# Engineering a nanobody against a bacterial transposon-transfer assisting protein

Target, the transposon-transfer assisting protein: MSRFTVEETNLMCIYNVGSRTDLLSELSAMQKHLQSDETELLDLTKSVIDKLTDMNDTEFESISDELIGDFELIE

Starting nanobody, numbered sequentially along the chain: QLQLVESGGGLVQAGGSMRLSCAASGFISSYLFGWHRQAPGKQRELVAKIFVGLTDYDDSVKGRFTISRDNTKNTVYLQMNSLKVEDTAVYYCAAADILSTSGELYWGQGTQVTVSS

Folding the sequences together gives this model.
């Protein structure tokens, strides 16, 4: 069962990183650029950060191969 | 349906600079944008990408190229400095809506960049 929604997976796939802590760092940095009226992206980003925070690194490694950056693969 | 139109390409001497523009037909705030390029006989490659305020670059262009966006003009830019002959390619703008479940990727028709020695 997928722990993440399609939109959450889209967001995570933007970043080409191999660790949970690096992904959390990238998402936290991006969050700073969001305007207060971008509520959908704010909610999505918070949801992904919360889910990544609630898992350990081993759990993340089990799903990280599924997070191949699809922007480069959609050609 | 988002439409993308690239402009700004042309002929430039090695060591020169050029700025490409990608004009979008609608609001771009939730979109991931990328500049891709394809040289003759080569596969298309991602050069730079931007989402919100975060950017990433292919190693071959780091320090020379800068991707940026202006939401008020619905436009994404690629500033190319210290151009090399190997940067010669057709440059494509691509976009995907992060909030969409469709997986749809939008492409422009491309703009030629030719770098002469």
């Amino acid at each position: 069962m997928s722990r993440f929604t399609v939109e959450e997976t889209n967001l995570m796939c933007i970043y080409n990183v191999g660790s949970r802590t690096d992904l959390l760092s990238e998402l936290s940095a991006m969050q700073k650029h969001l305007q207060s009226d971008e509520t959908e992206l704010l909610d999505l980003t918070k949801s992904v950060i919360d889910k990544l925070t609630d898992m350990n690194d081993t759990e993340f490694e089990s799903i990280s191969d599924e997070l191949i950056g699809d922007f480069e693969l959609i050609e | 349906q988002l439409q993308l139109v690239e402009s700004g390409g042309g002929l430039v001497q090695a060591g020169g600079s050029m700025r490409l523009s990608c004009a979008a037909s609608g609001f771009i705030s939730s979109y991931l944008f990328g500049w891709h390029r394809q040289a003759p006989g080569k596969q298309r490659e991602l050069v730079a990408k931007i989402f919100v305020g975060l950017t990433d670059y292919d190693d071959s262009v780091k320090g020379r190229f800068t991707i940026s966006r202006d939401n008020t003009k619905n436009t994404v830019y690629l500033q190319m400095n210290s151009l090399k002959v190997e940067d010669t390619a057709v440059y494509y703008c691509a976009a995907a809506d992060i909030l969409s479940t469709s997986g749809e990727l939008y492409w422009g028709q491309g703009t030629q960049v030719t770098v002469s020695s």

All structures and changes in binding described here were computed, and none was checked by experiment.

## 1. Mutant L32W/G34M/F51L

In the nanobody's CDR1, Leu32 lay against target Ile14 and Phe71, and Gly34 grazed Phe71. In CDR2, Phe51 contacted target Leu11, Ile14, Met30 and Leu41. Replacing all three was predicted to weaken binding greatly relative to the starting design. No reliable pose emerged. Added CDR1 bulk or loss of the CDR2 ring may have spoiled the hydrophobic fit.

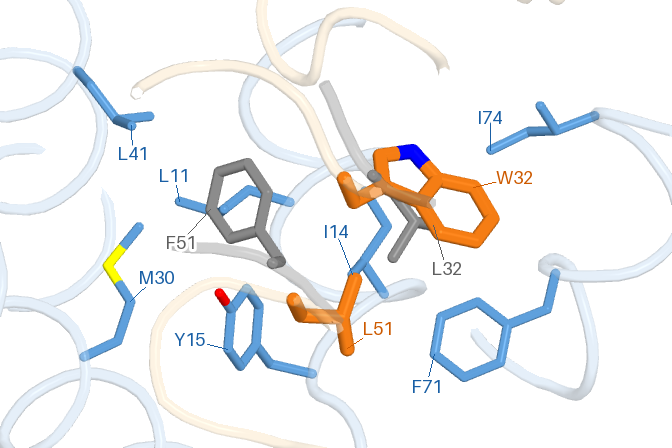
F51L and L32W, with old side chains gray, new ones orange and target residues, including Leu11, Ile14 and Phe71, blue. The close-ups each come from a single predicted structure, whose polar contacts are dashed; the text counts only contacts that most of the models share.

## 2. Mutant S29R/L32D/L99P

Nanobody Ser29 skimmed target Glu38 and Leu41, Leu32 met target Ile14 and Phe71, and Leu99 in CDR3 rested on target Glu40 and Leu41. The substitutions were predicted to diminish binding sharply, and the complex could not be modelled with confidence. A carboxylate among hydrophobic groups or a proline constraining CDR3 could have contributed.

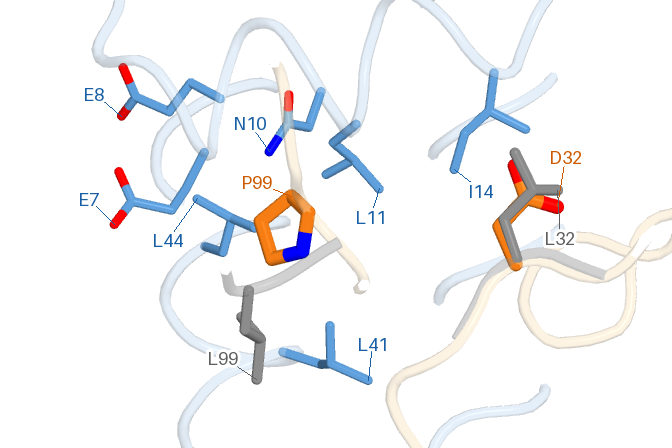
L99P and L32D, laid onto the starting design's pose, near target Leu11, Ile14, Leu41 and Leu44.

## 3. Mutant S30I/L32A/T101P

Nanobody Leu32 was shortened alongside changes to Ser30, which touched target Leu41, and Thr101, which touched target Val6 and Glu7. Binding was predicted to weaken severely, with no trustworthy pose. Every mutant so far had replaced Leu32, suggesting that its size and hydrophobicity mattered, although none isolated it.

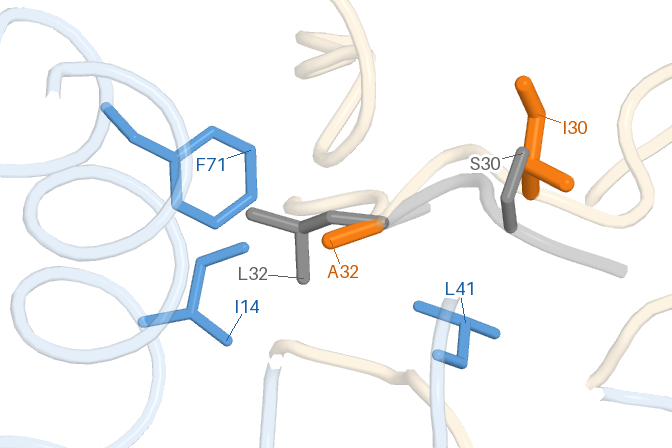
L32A and S30I beside target Ile14, Leu41 and Phe71.

## 4. Mutant S29T

Ser29 in CDR1 had only marginal contact with target Glu38 and Leu41. Threonine was predicted to leave binding about the same and was not kept. It settled against target Glu38, but an extra methyl group probably gained little beside a charged side chain.

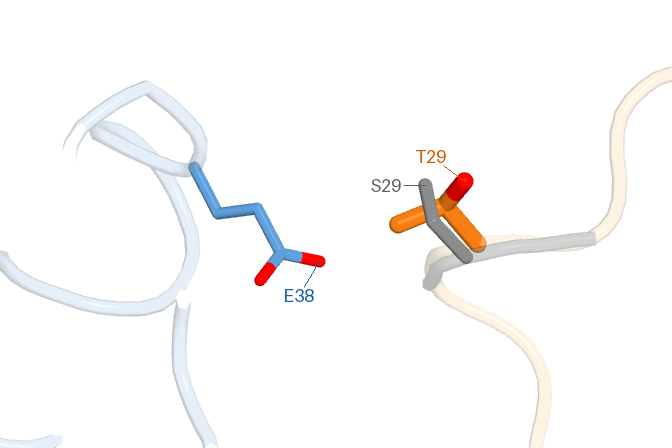
S29T next to target Glu38.

## 5. Mutant L54I/S100V/L105V

Leu54 in CDR2 touched target Tyr15, Ala29, Met30 and His33. In CDR3, Ser100 made a backbone hydrogen bond to target Asn10, and Leu105 contacted target Phe71 and Ile74. Predicted binding hardly changed, so the starting design stayed.

Ile54 retained only target Tyr15, and both valines made glancing contacts. Gains elsewhere, including a backbone hydrogen bond from nanobody Val52 to target Tyr15, may have offset the losses.

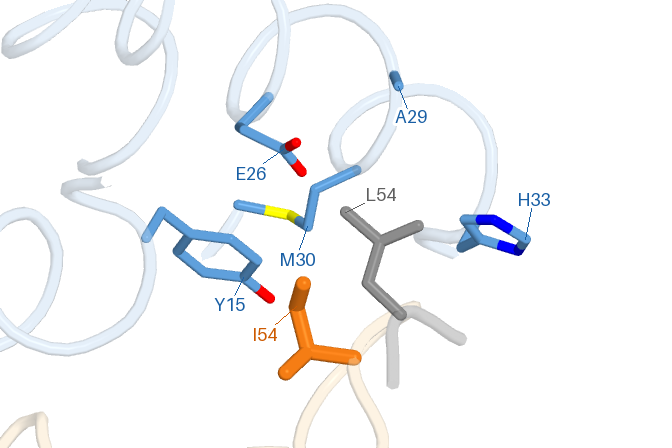
L54I with target Tyr15, Ala29, Met30 and His33.

## 6. Mutant A95V

Ala95, at the base of CDR3, scarcely reached target Phe71. Valine had no appreciable effect on predicted binding and was dropped. Its contact was equally faint, suggesting that this position contributed little directly to the interface.

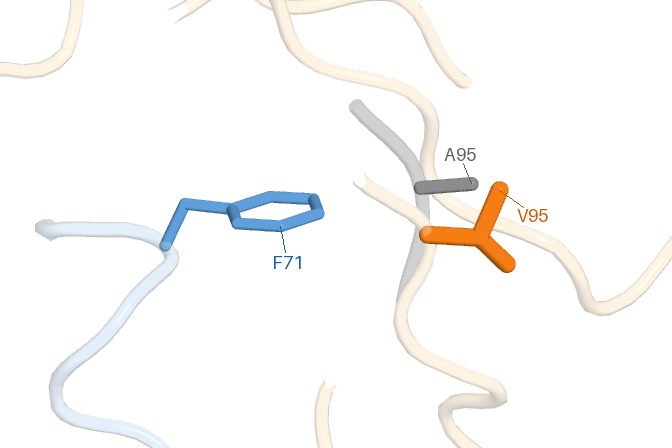
A95V near target Phe71.

## 7. Mutant G53T/L54V/I98V

In CDR2, Gly53 grazed target His33, while Leu54 spanned target Tyr15, Ala29, Met30 and His33. Ile98 in CDR3 contacted target Asn10, Leu11 and Ile14, with a backbone hydrogen bond to Asn10. The combination was predicted to strengthen binding and became the best design so far.

Thr53 now leaned on target His33, and Val54 kept target Tyr15. Val98 preserved the backbone bond and touched target Leu11 and Phe71. Nanobody Phe51 gained target Tyr15, while framework His36 and Leu46 lost target Phe71. The compact, branched side chains may have let the loops seat differently, but no single substitution could be credited.

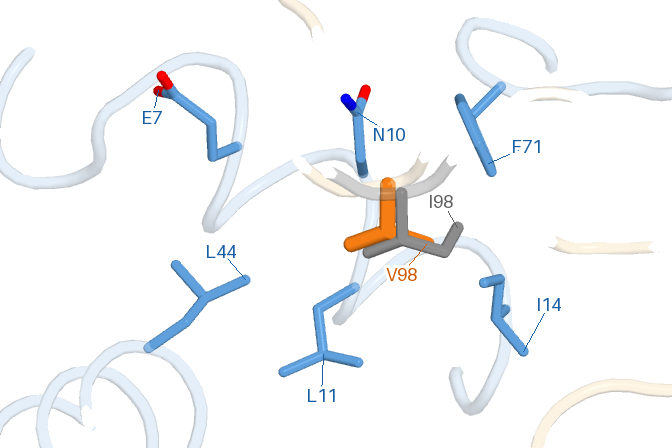
I98V among target Asn10, Leu11, Ile14 and Phe71.

## 8. Mutant A95W

Nanobody Ala95 now lay just within reach of target Leu73. Tryptophan was predicted to diminish binding. Its ring added no substantial contact, and nanobody Leu105 lost target Glu75. Since valine had been tolerated, the much larger side chain probably disturbed neighboring residues.

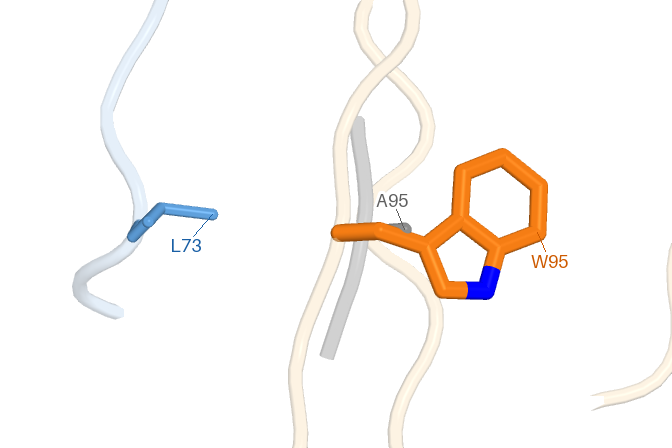
A95W near target Leu73.

## 9. Mutant L105I

Leu105 in CDR3 lay along Leu73, Ile74 and Glu75 of the target's C-terminal tail. The switch to isoleucine was predicted to boost binding and was carried forward. Ile105 kept target Leu73 and Ile74 but not Glu75, so the contacts alone did not explain the gain. Branching nearer the backbone may have suited the local conformation.

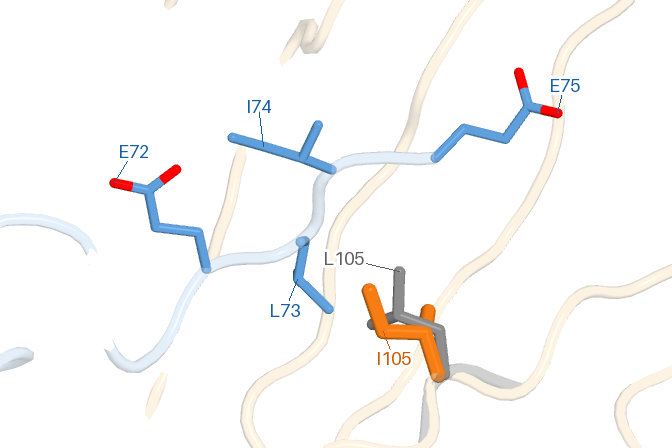
L105I along target Glu72, Leu73, Ile74 and Glu75.

## 10. Mutant T101M

Thr101 in CDR3 sat against the target's helical Val6 and Glu7. With methionine, predicted binding was essentially unchanged, and threonine stayed. The longer side chain found the same partners, apparently adding nothing useful. A hydrogen bond also appeared between nanobody Thr53 and target Tyr15.

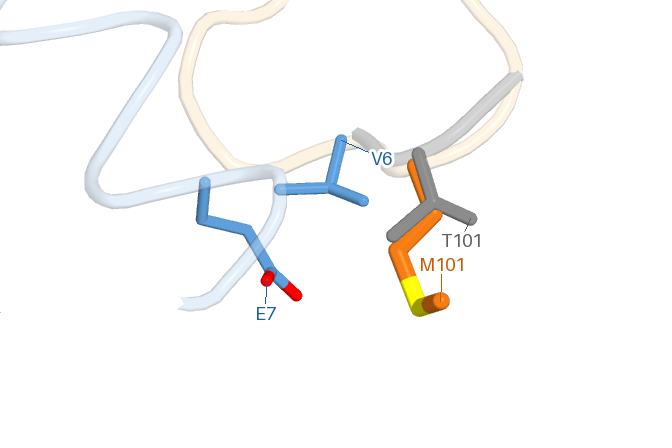
T101M beside target Val6 and Glu7.

## 11. Mutant A96L

Ala96 in CDR3 touched target Phe71. Leucine was predicted neither to strengthen nor to weaken binding and was not adopted. It still contacted only Phe71, and nanobody Thr53 again bonded to target Tyr15. The site seemed to accept hydrophobic bulk without rewarding it.

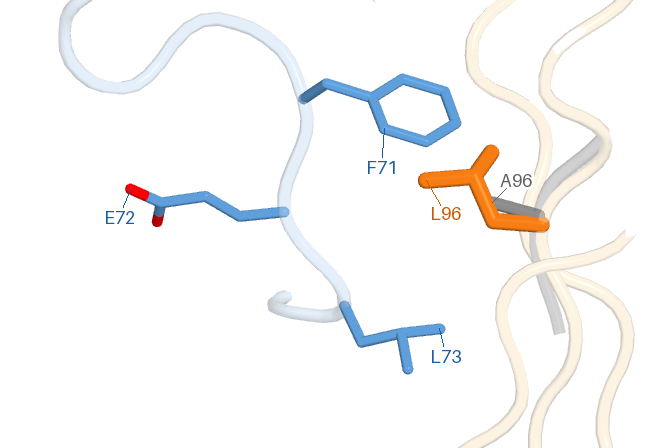
A96L with target Phe71, Glu72 and Leu73.

## 12. Mutant A96K

The same alanine, resting on target Phe71, was next replaced by lysine. This substitution was predicted to boost binding and joined the best design so far.

Lys96 kept the Phe71 contact and donated a hydrogen bond to the backbone of target Glu72. Lysine probably suited the site because its hydrocarbon stem could lie against the ring while its positive tip engaged the acidic tail. The bond from nanobody Thr53 to target Tyr15 also formed, but its presence in mutants 10 and 11 made it a less likely explanation.

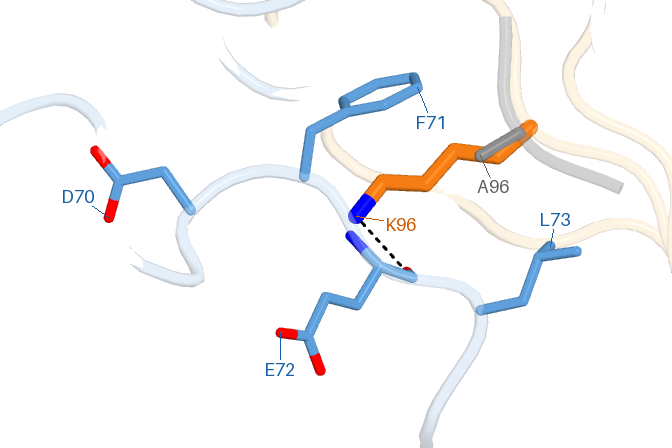
A96K with target Asp70, Phe71, Glu72 and Leu73.

## 13. Mutant S29R/L99F/S100E

Nanobody Ser29 contacted target Glu38, Leu99 met target Glu40 and Leu44, and Ser100 made its backbone bond to target Asn10. Together, the substitutions were predicted to weaken binding markedly.

Arg29 formed a salt bridge with target Glu38, and Phe99 additionally reached target Glu7 and Leu41. However, the pose shifted, Glu100 lost the Asn10 bond, and nanobody His36 and Phe51 lost hydrogen bonds to target Leu73 and Tyr15, respectively. The local gains apparently came at the expense of the wider fit.

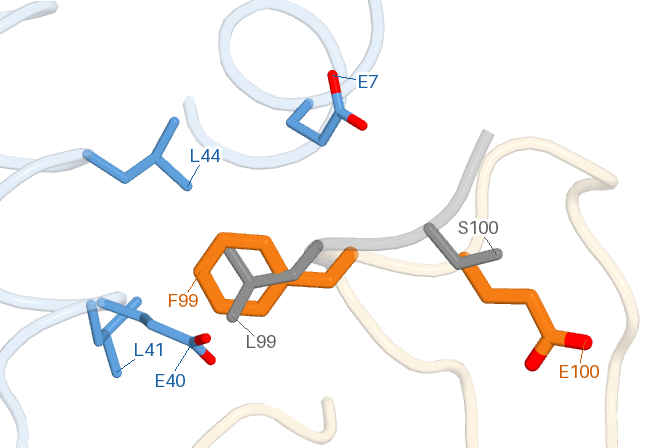
L99F and S100E near target Glu7, Glu40, Leu41 and Leu44.

## 14. Mutant D97Y

Asp97 in CDR3 only brushed target Asn10 and Phe71. Tyrosine was predicted to diminish binding greatly. It formed a hydrogen bond to target Glu40, but nanobody Lys96 and Trp107 lost theirs to target Glu72 and Glu75. Aspartate may have supported a loop shape that presented both residues to the tail.

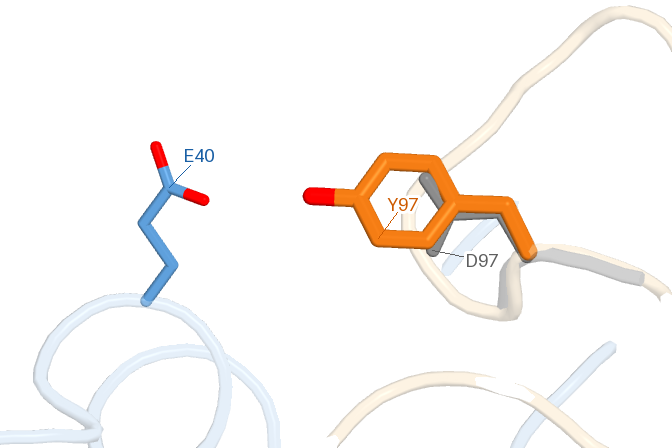
D97Y beside target Glu40.

## 15. Mutant F51I

Phe51 in CDR2 nestled among target Leu11, Ile14, Tyr15 and Leu41, with a backbone hydrogen bond to Tyr15. With isoleucine, binding was predicted to weaken sharply. Of those contacts only Ile14 remained, and nanobody Thr53 also lost its bond to target Tyr15. A smaller aliphatic side chain probably could not fill this space between helices, consistent with mutant 1, which included F51L.

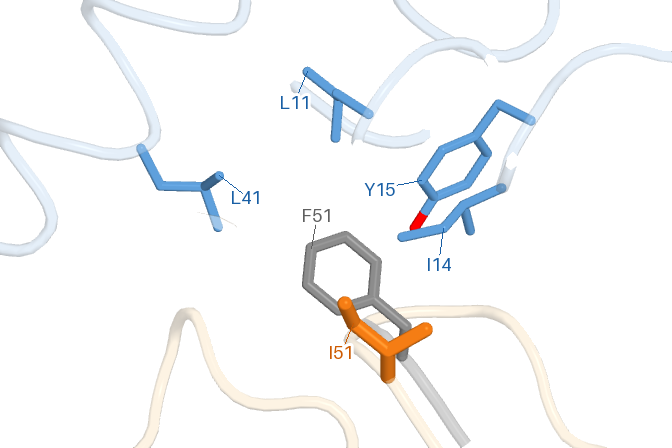
F51I among target Leu11, Ile14, Tyr15 and Leu41.

## 16. Mutant K96R

Nanobody Lys96 lay on target Phe71 and bonded to the backbone of target Glu72. Arginine gave comparable predicted binding, so lysine was retained. Arg96 reproduced both interactions, supporting the inference that a long, positively charged hydrogen bond donor suited this position.

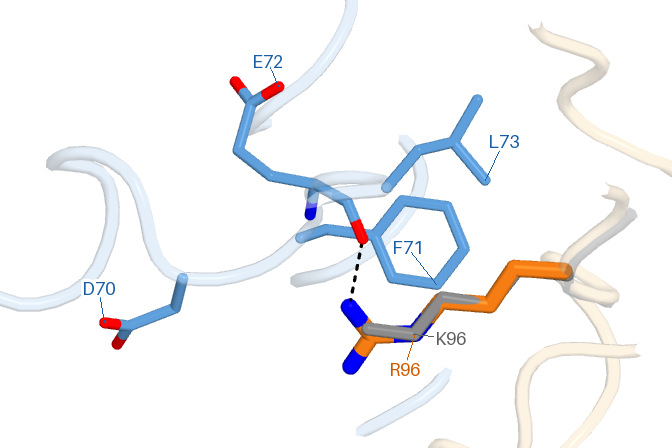
K96R with target Asp70, Phe71, Glu72 and Leu73.

## 17. Mutant V98S

Val98 in CDR3 contacted target Asn10, Leu11 and Phe71 and made a backbone bond to Asn10. Serine was predicted to diminish binding severely. It lost these interactions and merely skimmed target Glu7, Ile14 and Leu41. A small polar group probably could not anchor the loop on this hydrophobic surface as valine or isoleucine had.

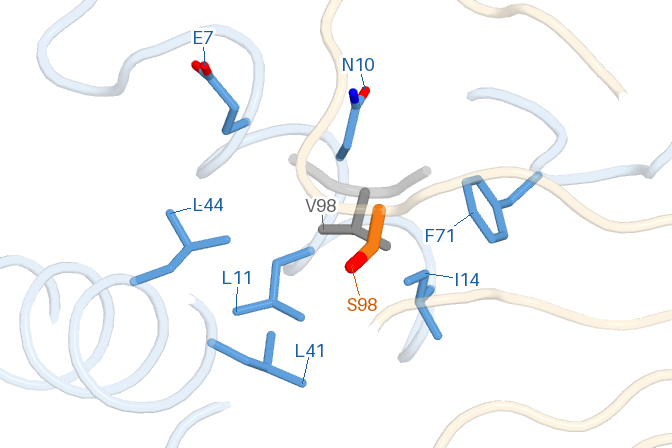
V98S among target Asn10, Leu11, Ile14 and Phe71.

## The final design and what the target favored

The best design overall was mutant 12, which carried G53T/L54V/A96K/I98V/L105I. Together, these substitutions were predicted to strengthen binding greatly over the starting nanobody, and the interface was modelled with confidence.

Final nanobody: QLQLVESGGGLVQAGGSMRLSCAASGFISSYLFGWHRQAPGKQRELVAKIFVTVTDYDDSVKGRFTISRDNTKNTVYLQMNSLKVEDTAVYYCAAKDVLSTSGEIYWGQGTQVTVSS

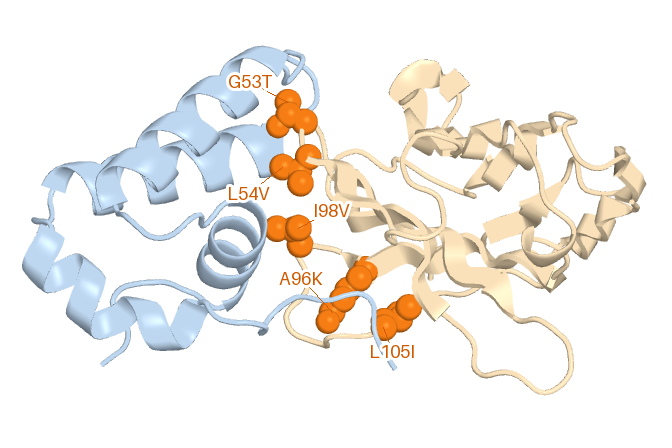
The final complex, with the target pale blue, the nanobody pale orange and side chains differing from the start as orange spheres.

Against the target's helices, the predictions favored an aromatic ring at nanobody position 51 and a branched hydrophobic residue at 98, whose backbone bonded to target Asn10. Compact residues at 52 to 54 covered target Tyr15, Met30, His33 and Leu34, although their individual contributions were not separated.

Along the target's tail, the predictions favored lysine or arginine at nanobody position 96 and isoleucine at 105. Nanobody Leu32 supplied hydrophobic contact with target Phe71 and Leu73, while framework His36 and Trp107 added hydrogen bonds.

The predictions argued against isoleucine at nanobody position 51, serine at 98 and large aromatics at 95 or 97. They also disfavored combinations that replaced Leu32 or enlarged 29, 99 and 100 together. New contacts were generally a poor trade when they cost the nanobody its modelled hold on either the helices or the tail.